Substitutions in a minibinder for the chloroplast ATP synthase epsilon chain

The starting design is a 68-residue minibinder with a short strand near its N-terminus followed by two helices, and it has no reliably predicted position on its target. That target is the epsilon chain of chloroplast ATP synthase from Pentapetalae, or possibly one domain of it. Every structure and outcome here reflects a computed view of the interface, and none comes from an experiment.

Target sequence: MTLLKLCVLTPNQIVWDSEVEQIILSTSSGQIGILPNHIPIATALNIGILRLNSNGQWFSIALMGGVARIANNAITILVKDAKVR

Starting design: NNYSIHYSPGFAEGIKNKIAETKALLARVEAELEEDDESDDEVKKRKQQRRILKVYLEVYNEALAAAQ

Folding the sequences together gives this model.
């Protein structure tokens, strides 16, 4: 089925780079759930939690400072820092 | 694609600052790749950083253009 291409970057490394089934991005400004074919959006992040579902398993990545771009079933998250939990 | 932009006040100025910082980091990394003949592991790390910073600039420039 249709998957999302998720890429999570810091300036020094690629933190996550895989196809995923969905994500949930929780920030101080609100929560955004992204499934395939979501409309294009761009949003700022200051502190947040990215939850992603890959092969039926949920993972969490803590995010600090950045921007998320969603378009064309591609999600690019650029942050100052990230920690996979 | 048409973007729906979810911005706080000062988003465009914040993005401009991020672009300037990213350009400065990229210039340092590119200079290190030209001037230093380091170990293979350090070169690989710097090449990855260069690639990442170019992605940062691409995304930031797109966001700035959409905000104008």
């Amino acid at each position: 089925m249709t998957l999302l291409k998720l890429c999570v970057l810091t300036p020094n490394q690629i933190v996550w780079d895989s196809e995923v089934e969905q994500i949930i991005l929780s920030t101080s400004s609100g929560q955004i759930g992204i499934l395939p074919n979501h409309i294009p959006i761009a949003t700022a992040l200051n502190i947040g939690i990215l939850r992603l579902n890959s092969n039926g398993q949920w993972f969490s990545i803590a995010l600090m400072g950045g921007v998320a771009r969603i378009a064309n079933n591609a999600i690019t998250i650029l942050v100052k820092d990230a920690k996979v939990r | 694609n048409n973007y729906s932009i979810h911005y706080s006040p000062g988003f465009a100025e914040g993005i401009k600052n991020k672009i300037a910082e990213t350009k400065a980091l990229l210039a340092r990394v590119e200079a290190e790749l030209e001037e230093d003949d380091e170990s293979d592991d350090e070169v690989k790390k710097r090449k990855q950083q260069r690639r990442i910073l170019k992605v940062y600039l691409e995304v930031y420039n797109e966001a700035l253009a959409a905000a104008q």

Each variant is made from, and compared with, the best design so far, called the baseline. Substitutions are always in the binder, and target residues are identified as such.

Lys18Asp/Tyr56Phe is predicted to be beneficial and becomes the baseline. The binder now takes a defined position. Asp18, in the first helix, forms a salt bridge with target Lys80, while Phe56, in the second, rests against target Leu9, Thr10, Pro11 and Leu78. The original lysine may have been repelled by a like charge, and removing the tyrosine hydroxyl may suit this mostly nonpolar patch. Because the substitutions arrive together, neither can take the credit alone.

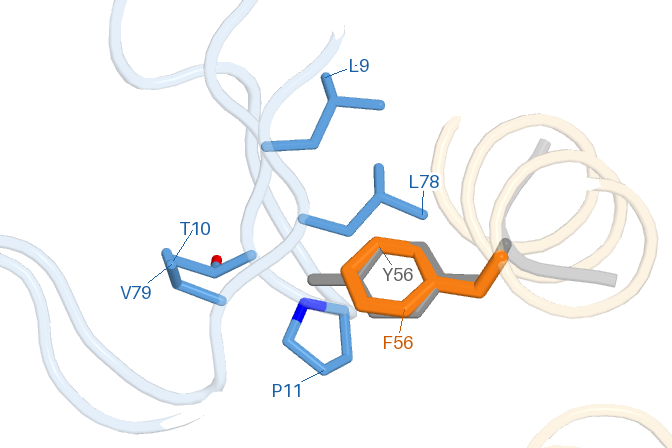
Tyr56Phe, with the old side chain in gray, the new one in orange, and target Leu9, Thr10, Pro11, Leu78 and Val79 in blue. Here and below, any dashes link polar atoms that lie close in one sampled model; some don't hold up in repeat predictions, and the text doesn't count them.

Tyr3Ile/Ser4Met/Phe11Trp is predicted to be deleterious. Tyr3, in the loop before the strand, lies across target Pro40, Ile41, Arg69 and Ala71, whereas isoleucine reaches only Ile41 of these. Ser4 makes backbone hydrogen bonds with target Pro40 and Ala42, but methionine merely brushes target Ile41. Either ring at position 11 meets target Ala44, so the cost probably lies near the N-terminus.

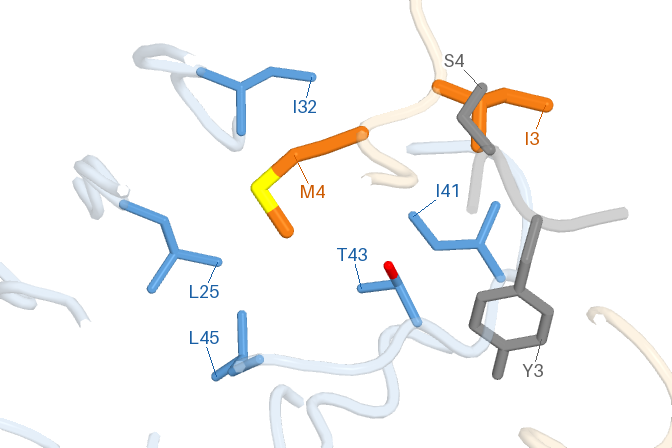
Tyr3Ile/Ser4Met near target Ile32, Ile41 and Thr43, with the old binder superimposed on the new pose.

For Asn2Pro/Ser4Gly, the prediction is neutral. Asn2 only grazes target Pro40, so proline has little to lose. Glycine gives up the backbone bonds at position 4, and Tyr3 leaves target Arg69. New contacts from the second helix may compensate: Ile52, Val59 and Tyr60 reach target Ile14, Thr76 and Leu78, respectively. The baseline stays as it is.

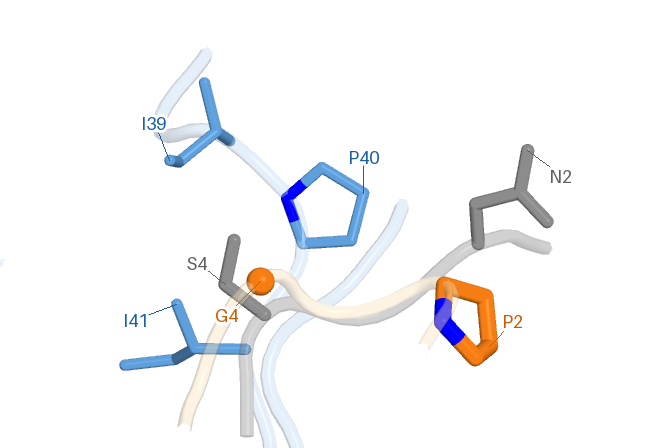
Asn2Pro/Ser4Gly beside target Ile39, Pro40 and Ile41.

Asp18Glu/Gln49Tyr/Tyr60Val is predicted to be strongly deleterious, and the binder can no longer be placed with confidence. In the baseline, these positions meet target Lys80, Asn12 and Val67, respectively. Glutamate preserves the negative charge, so the added bulk at 49 or the missing ring at 60 seems a likelier cause, though there are no new contacts to check.

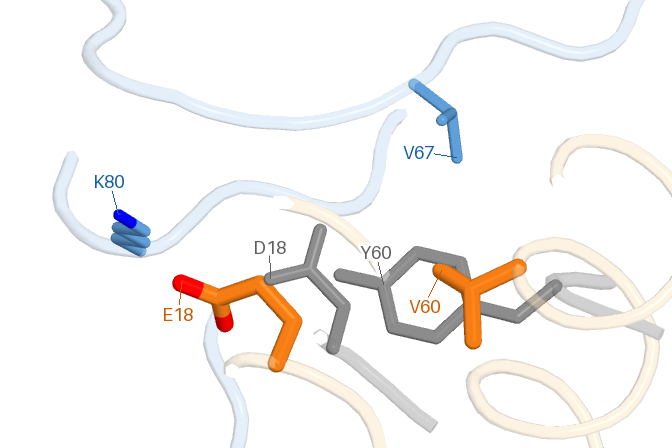
Asp18Glu/Tyr60Val with target Val67 and Lys80.

Asn2Pro/Tyr3Pro/Gln49Asp also comes out as strongly deleterious in the prediction, with no dependable pose. Pro2 has already appeared in a neutral variant, which directs suspicion to the other two. Proline at 3 removes the ring that spans target Pro40, Ile41, Arg69 and Ala71 and restricts the backbone, while aspartate puts a charge beside target Asn12.

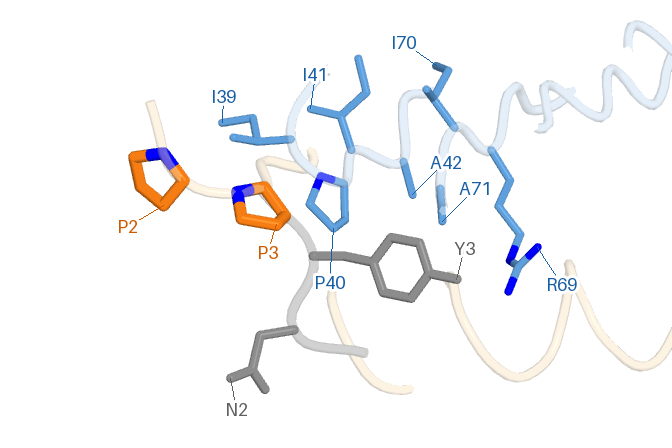
Asn2Pro/Tyr3Pro near target Pro40, Ile41, Arg69 and Ala71.

The pair Ser4Thr/Ile15Ala is predicted to be beneficial, and both substitutions are carried forward. Thr4 keeps the backbone bonds to target Pro40 and Ala42. Further along, His6 gains a backbone bond to target Ala44, Tyr7 settles against that same residue, and Tyr3 adds target Ala42. Threonine branches at its beta carbon and favors an extended backbone, so it may steady the pairing between binder and target strands. Ala15 gives up only a faint contact with target Val67 and could also contribute.

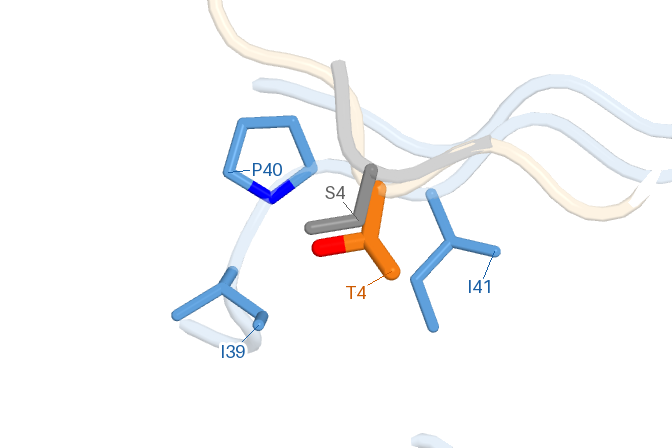
Ser4Thr alongside target Ile39, Pro40 and Ile41.

With His6Ser/Asp18Trp, the predicted effect is strongly deleterious. His6 lies against target Thr43 and pairs through its backbone with target Ala42 and Ala44. The smaller serine loses that packing and the bond to target Ala44. Trp18 touches target Pro11 and Lys80 but cannot form a salt bridge. Phe56 and Tyr60 gain contacts, which apparently do not make up for these losses.

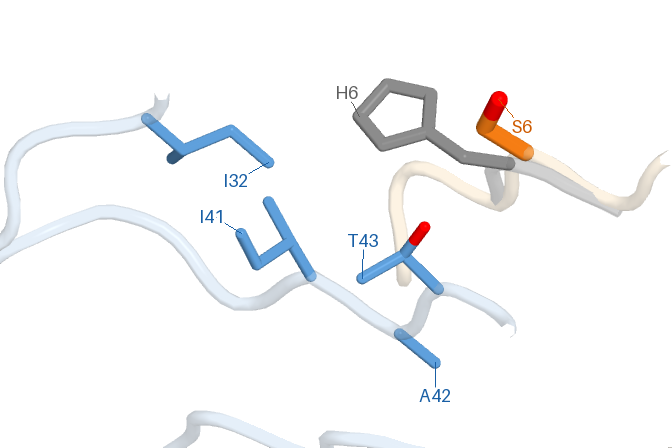
His6Ser with target Ile32, Ile41, Ala42 and Thr43.

His6Thr/Tyr60His is predicted to be highly deleterious. Thr6 still meets target Thr43 but loses the backbone bond to target Ala42, and Tyr3 slips off target Ile41, Ala42 and Ala71. Tyr60 covers target Val67 and Leu78, which histidine scarcely reaches. A smaller, more polar ring is plausibly a poor match for these hydrocarbon side chains, although either substitution could be responsible.

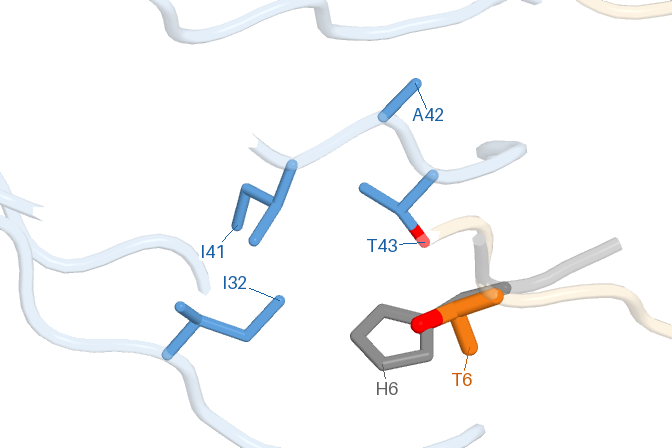
His6Thr near target Ile32, Ile41, Ala42 and Thr43.

Asn2Glu/His6Glu/Asp18Gly has a large deleterious effect in the prediction. Position 2 remains on the fringe, grazing target Pro40. Glu6 retains only the backbone bond to target Ala42, while Thr4 loses its own bond to that residue and Tyr3 sheds part of its packing. Glycine removes the salt bridge to target Lys80. Weakening both regions seems to outweigh new contacts from Ile5 and Gln49.

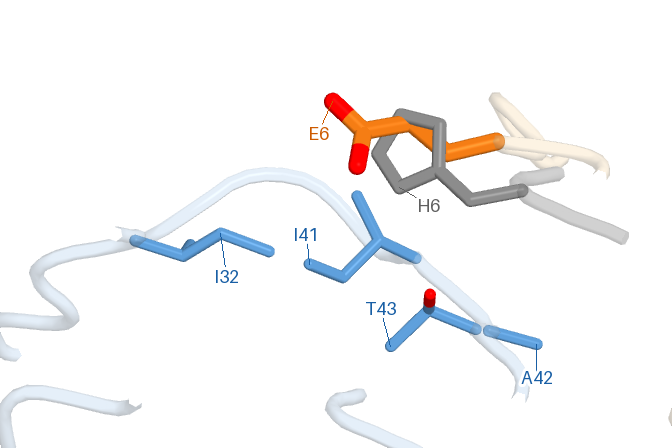
His6Glu beside target Ile32, Ile41, Ala42 and Thr43.

Asp18Trp/Gln49Glu/Ile52Gln is predicted to be severely deleterious, leaving the binder's position uncertain. The variant removes the partner of target Lys80 and adds a charge near target Asn12. It also makes position 52 polar, where isoleucine rests on target Leu9, Pro11, Gln13 and Ile14. Burying an amide without hydrogen-bond partners is costly, so this may add to the damage.

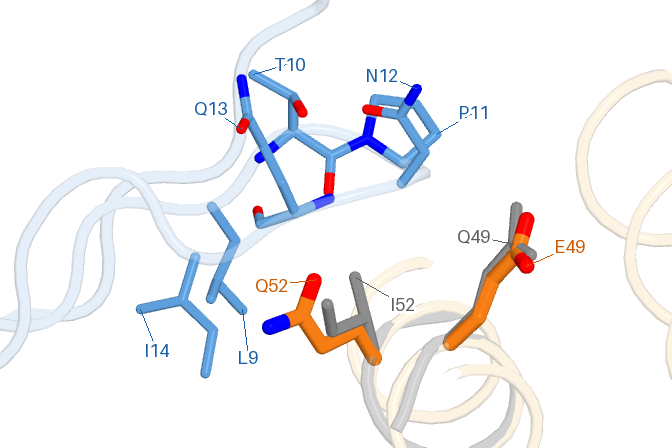
Gln49Glu/Ile52Gln near target Leu9 through Ile14, with the variant superimposed on the earlier design's pose.

His6Lys/Glu62Asp/Ala63Val is predicted to be beneficial, and all three substitutions enter the baseline. Lys6 keeps the packing against target Thr43 and the backbone bond to target Ala42. It lacks the other hydrogen bonds of histidine but reaches target Ile32, probably because the long hydrocarbon stem of lysine can serve as a nonpolar surface. Asp62 preserves the salt bridge with target Arg69. Ala63 makes no lasting contact, whereas the larger valine meets target Ala42 and Arg69, and Val59 now reaches that arginine too. Together these gains appear to outweigh the losses, which include Tyr3 leaving target Ala71 and Tyr7 leaving target Thr43.

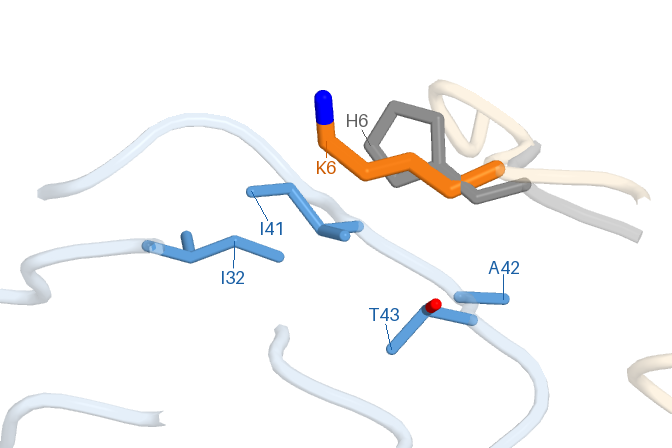
His6Lys with target Ile32, Ile41, Ala42 and Thr43.

Gln49Asp/Val55Ile is predicted to be neutral and is not kept. Asp49 sits against target Asn12 as glutamine does, and Ile55 meets target Leu9 as valine does, so its extra carbon finds no new partner. A new hydrogen bond from Lys45 to the backbone of target Asn12 brings no evident advantage.

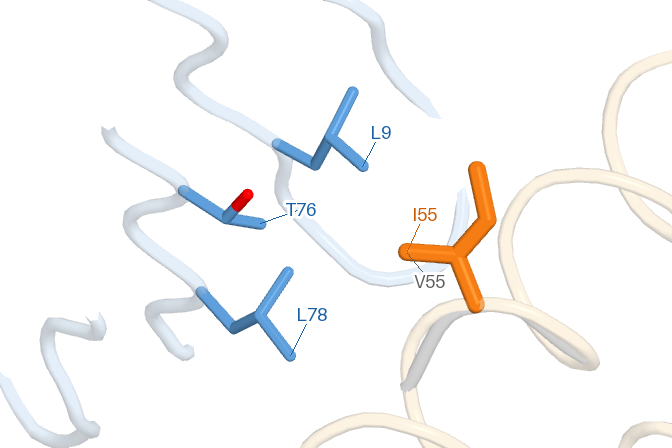
Val55Ile near target Leu9, Thr76 and Leu78.

For Leu25Val/Gln49Leu, the prediction is strongly deleterious. Shortening Leu25, in the first helix, removes a light touch on target Pro11, while Leu49 still meets target Asn12. Elsewhere, Leu53 leaves target Pro11 and Val63 leaves target Arg69. The helices may pack together differently, but the direct contacts do not explain so large an effect.

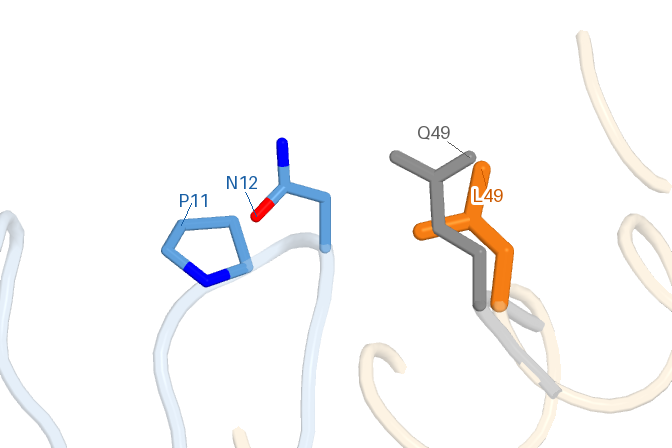
Gln49Leu beside target Pro11 and Asn12.

Phe11Leu/Asp18Glu/Asp62Glu comes out neutral in the prediction, so the baseline is unchanged. The salt bridges to target Lys80 and Arg69 both survive, suggesting that charge matters more than length at 18 and 62. Leu11 keeps target Ala44 but no longer reaches target Val67. Val63 loses its packing and Tyr3 regains target Ala71, with little net consequence.

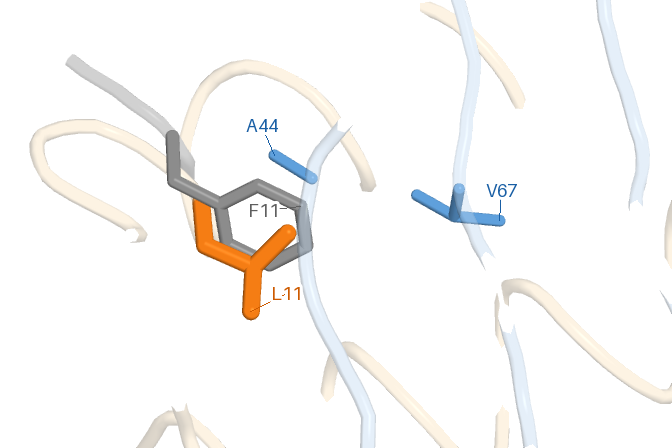
Phe11Leu with target Ala44 and Val67.

Thr4Gly/Gln49Asp is predicted to be strongly deleterious, and no reliable pose emerges. Asp49 is tolerated alongside Ile55 on this same baseline, which points toward glycine. Its flexibility could loosen the backbone pairing with target Pro40 and Ala42. Yet Gly4 belongs to a neutral variant of an earlier baseline, so any such cost must depend on the surrounding sequence.

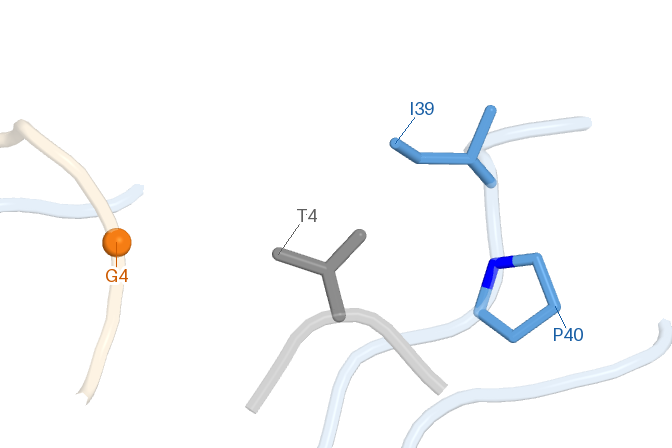
Thr4Gly near target Ile39 and Pro40, with the variant superimposed on the earlier design's pose.

Ile52Met/Phe56Met is predicted to be highly deleterious, even though both positions stay hydrophobic. Met52 retains target Leu9, Pro11 and Gln13 and adds target Asn12, while Met56 loses target Leu9. Over on the strand, Lys6 loses its packing and its backbone bond. Flexible methionines may seat the helix less precisely than a branched side chain and a rigid ring, despite some new contacts further along it.

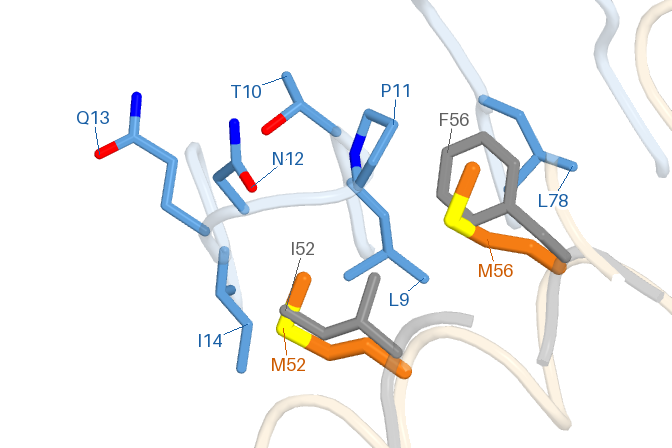
Ile52Met/Phe56Met with target Leu9 through Ile14 and Leu78.

With Ile52Thr/Leu53Met, the prediction is again strongly deleterious. Thr52 has the same partners as isoleucine, and Met53 stays on target Pro11, but Phe56 loses target Leu9 and Lys6 loses target Ile32. Touching the same residues need not mean fitting them equally well, and the smaller, polar threonine may cover this patch poorly. The methionine could share the blame.

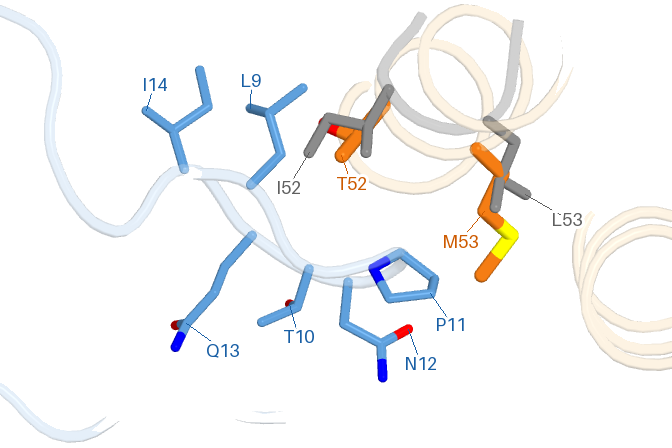
Ile52Thr/Leu53Met alongside target Leu9 through Ile14.

Gln49Phe/Val59Glu is predicted to be severely deleterious, with no well-defined placement of the binder. Val59 lies against target Arg69 and Leu78. Glutamate might seem a good partner for the arginine, but Glu58 and Asp62 already pair with it, and a third acid would probably be partly buried beside the leucine. The effect of a bulky ring near target Asn12 cannot be separated from this.

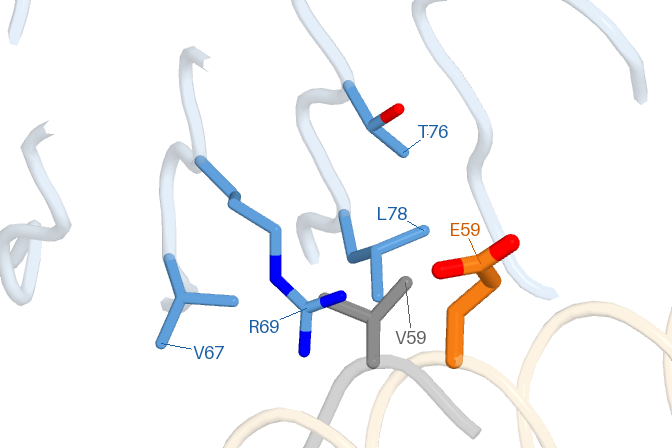
Val59Glu near target Val67, Arg69, Thr76 and Leu78.

Tyr3Pro/Thr4Gly is predicted to be strongly deleterious. Pro3 holds none of the tyrosine's contacts with target Pro40, Ile41, Ala42 and Arg69, and Gly4 trades its backbone bonds for a glancing approach to target Ile41 and Ala42. The unchanged Lys6 loses its contacts as well, suggesting that the loop and strand engage the target as a unit.

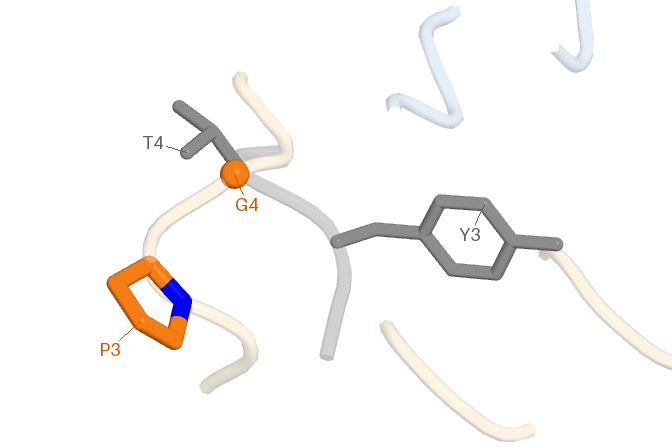
Tyr3Pro/Thr4Gly, with the old binder superimposed on the new pose and no target residue near enough to draw.

The best design overall carries Ser4Thr/His6Lys/Ile15Ala/Lys18Asp/Tyr56Phe/Glu62Asp/Ala63Val. It is predicted to be far better than the starting design, and its interface is modelled with confidence.

Final design: NNYTIKYSPGFAEGAKNDIAETKALLARVEAELEEDDESDDEVKKRKQQRRILKVFLEVYNDVLAAAQ

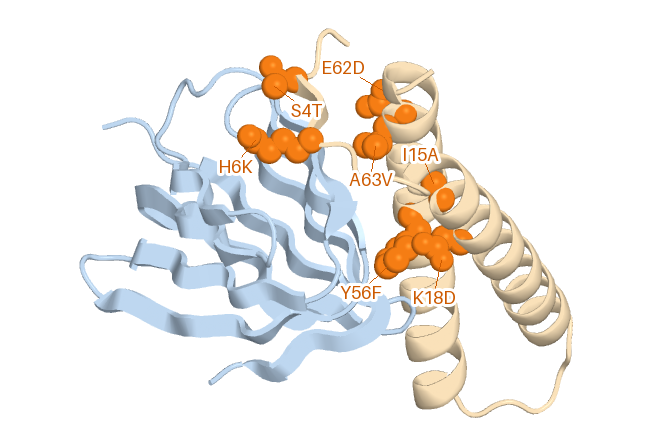
The whole final complex, with the target in pale blue, the binder in pale orange, and side chains that differ from the start as orange spheres.

Against this target, the predictions favor a short binder strand paired backbone to backbone with target Pro40 and Ala42. It is best supported by a broad aromatic side chain at 3, a strand-forming threonine at 4, and a side chain at 6 long enough to cover target Ile32 and Thr43, as lysine does. They also favor a closely fitting nonpolar face on the second helix, with Ile52, Leu53, Val55 and Phe56 around target Leu9 and Pro11, and Val59, Tyr60 and Val63 across target Leu78, Val67, Arg69 and Ala42. Acidic residues complete the interface, at 18 for target Lys80 and at 58 and 62 for target Arg69. Either aspartate or glutamate appears acceptable at 18 and 62, as does leucine or phenylalanine at 11.

The predictions disfavor variants that remove the ring at 3, 56 or 60, lose the acid at 18, put serine, threonine or glutamate at 6, or bring polar residues to 52 or 59. Glycine at 4 and large hydrophobic residues at 49 also look risky. Since every variant combines substitutions, these preferences for individual positions remain inferences.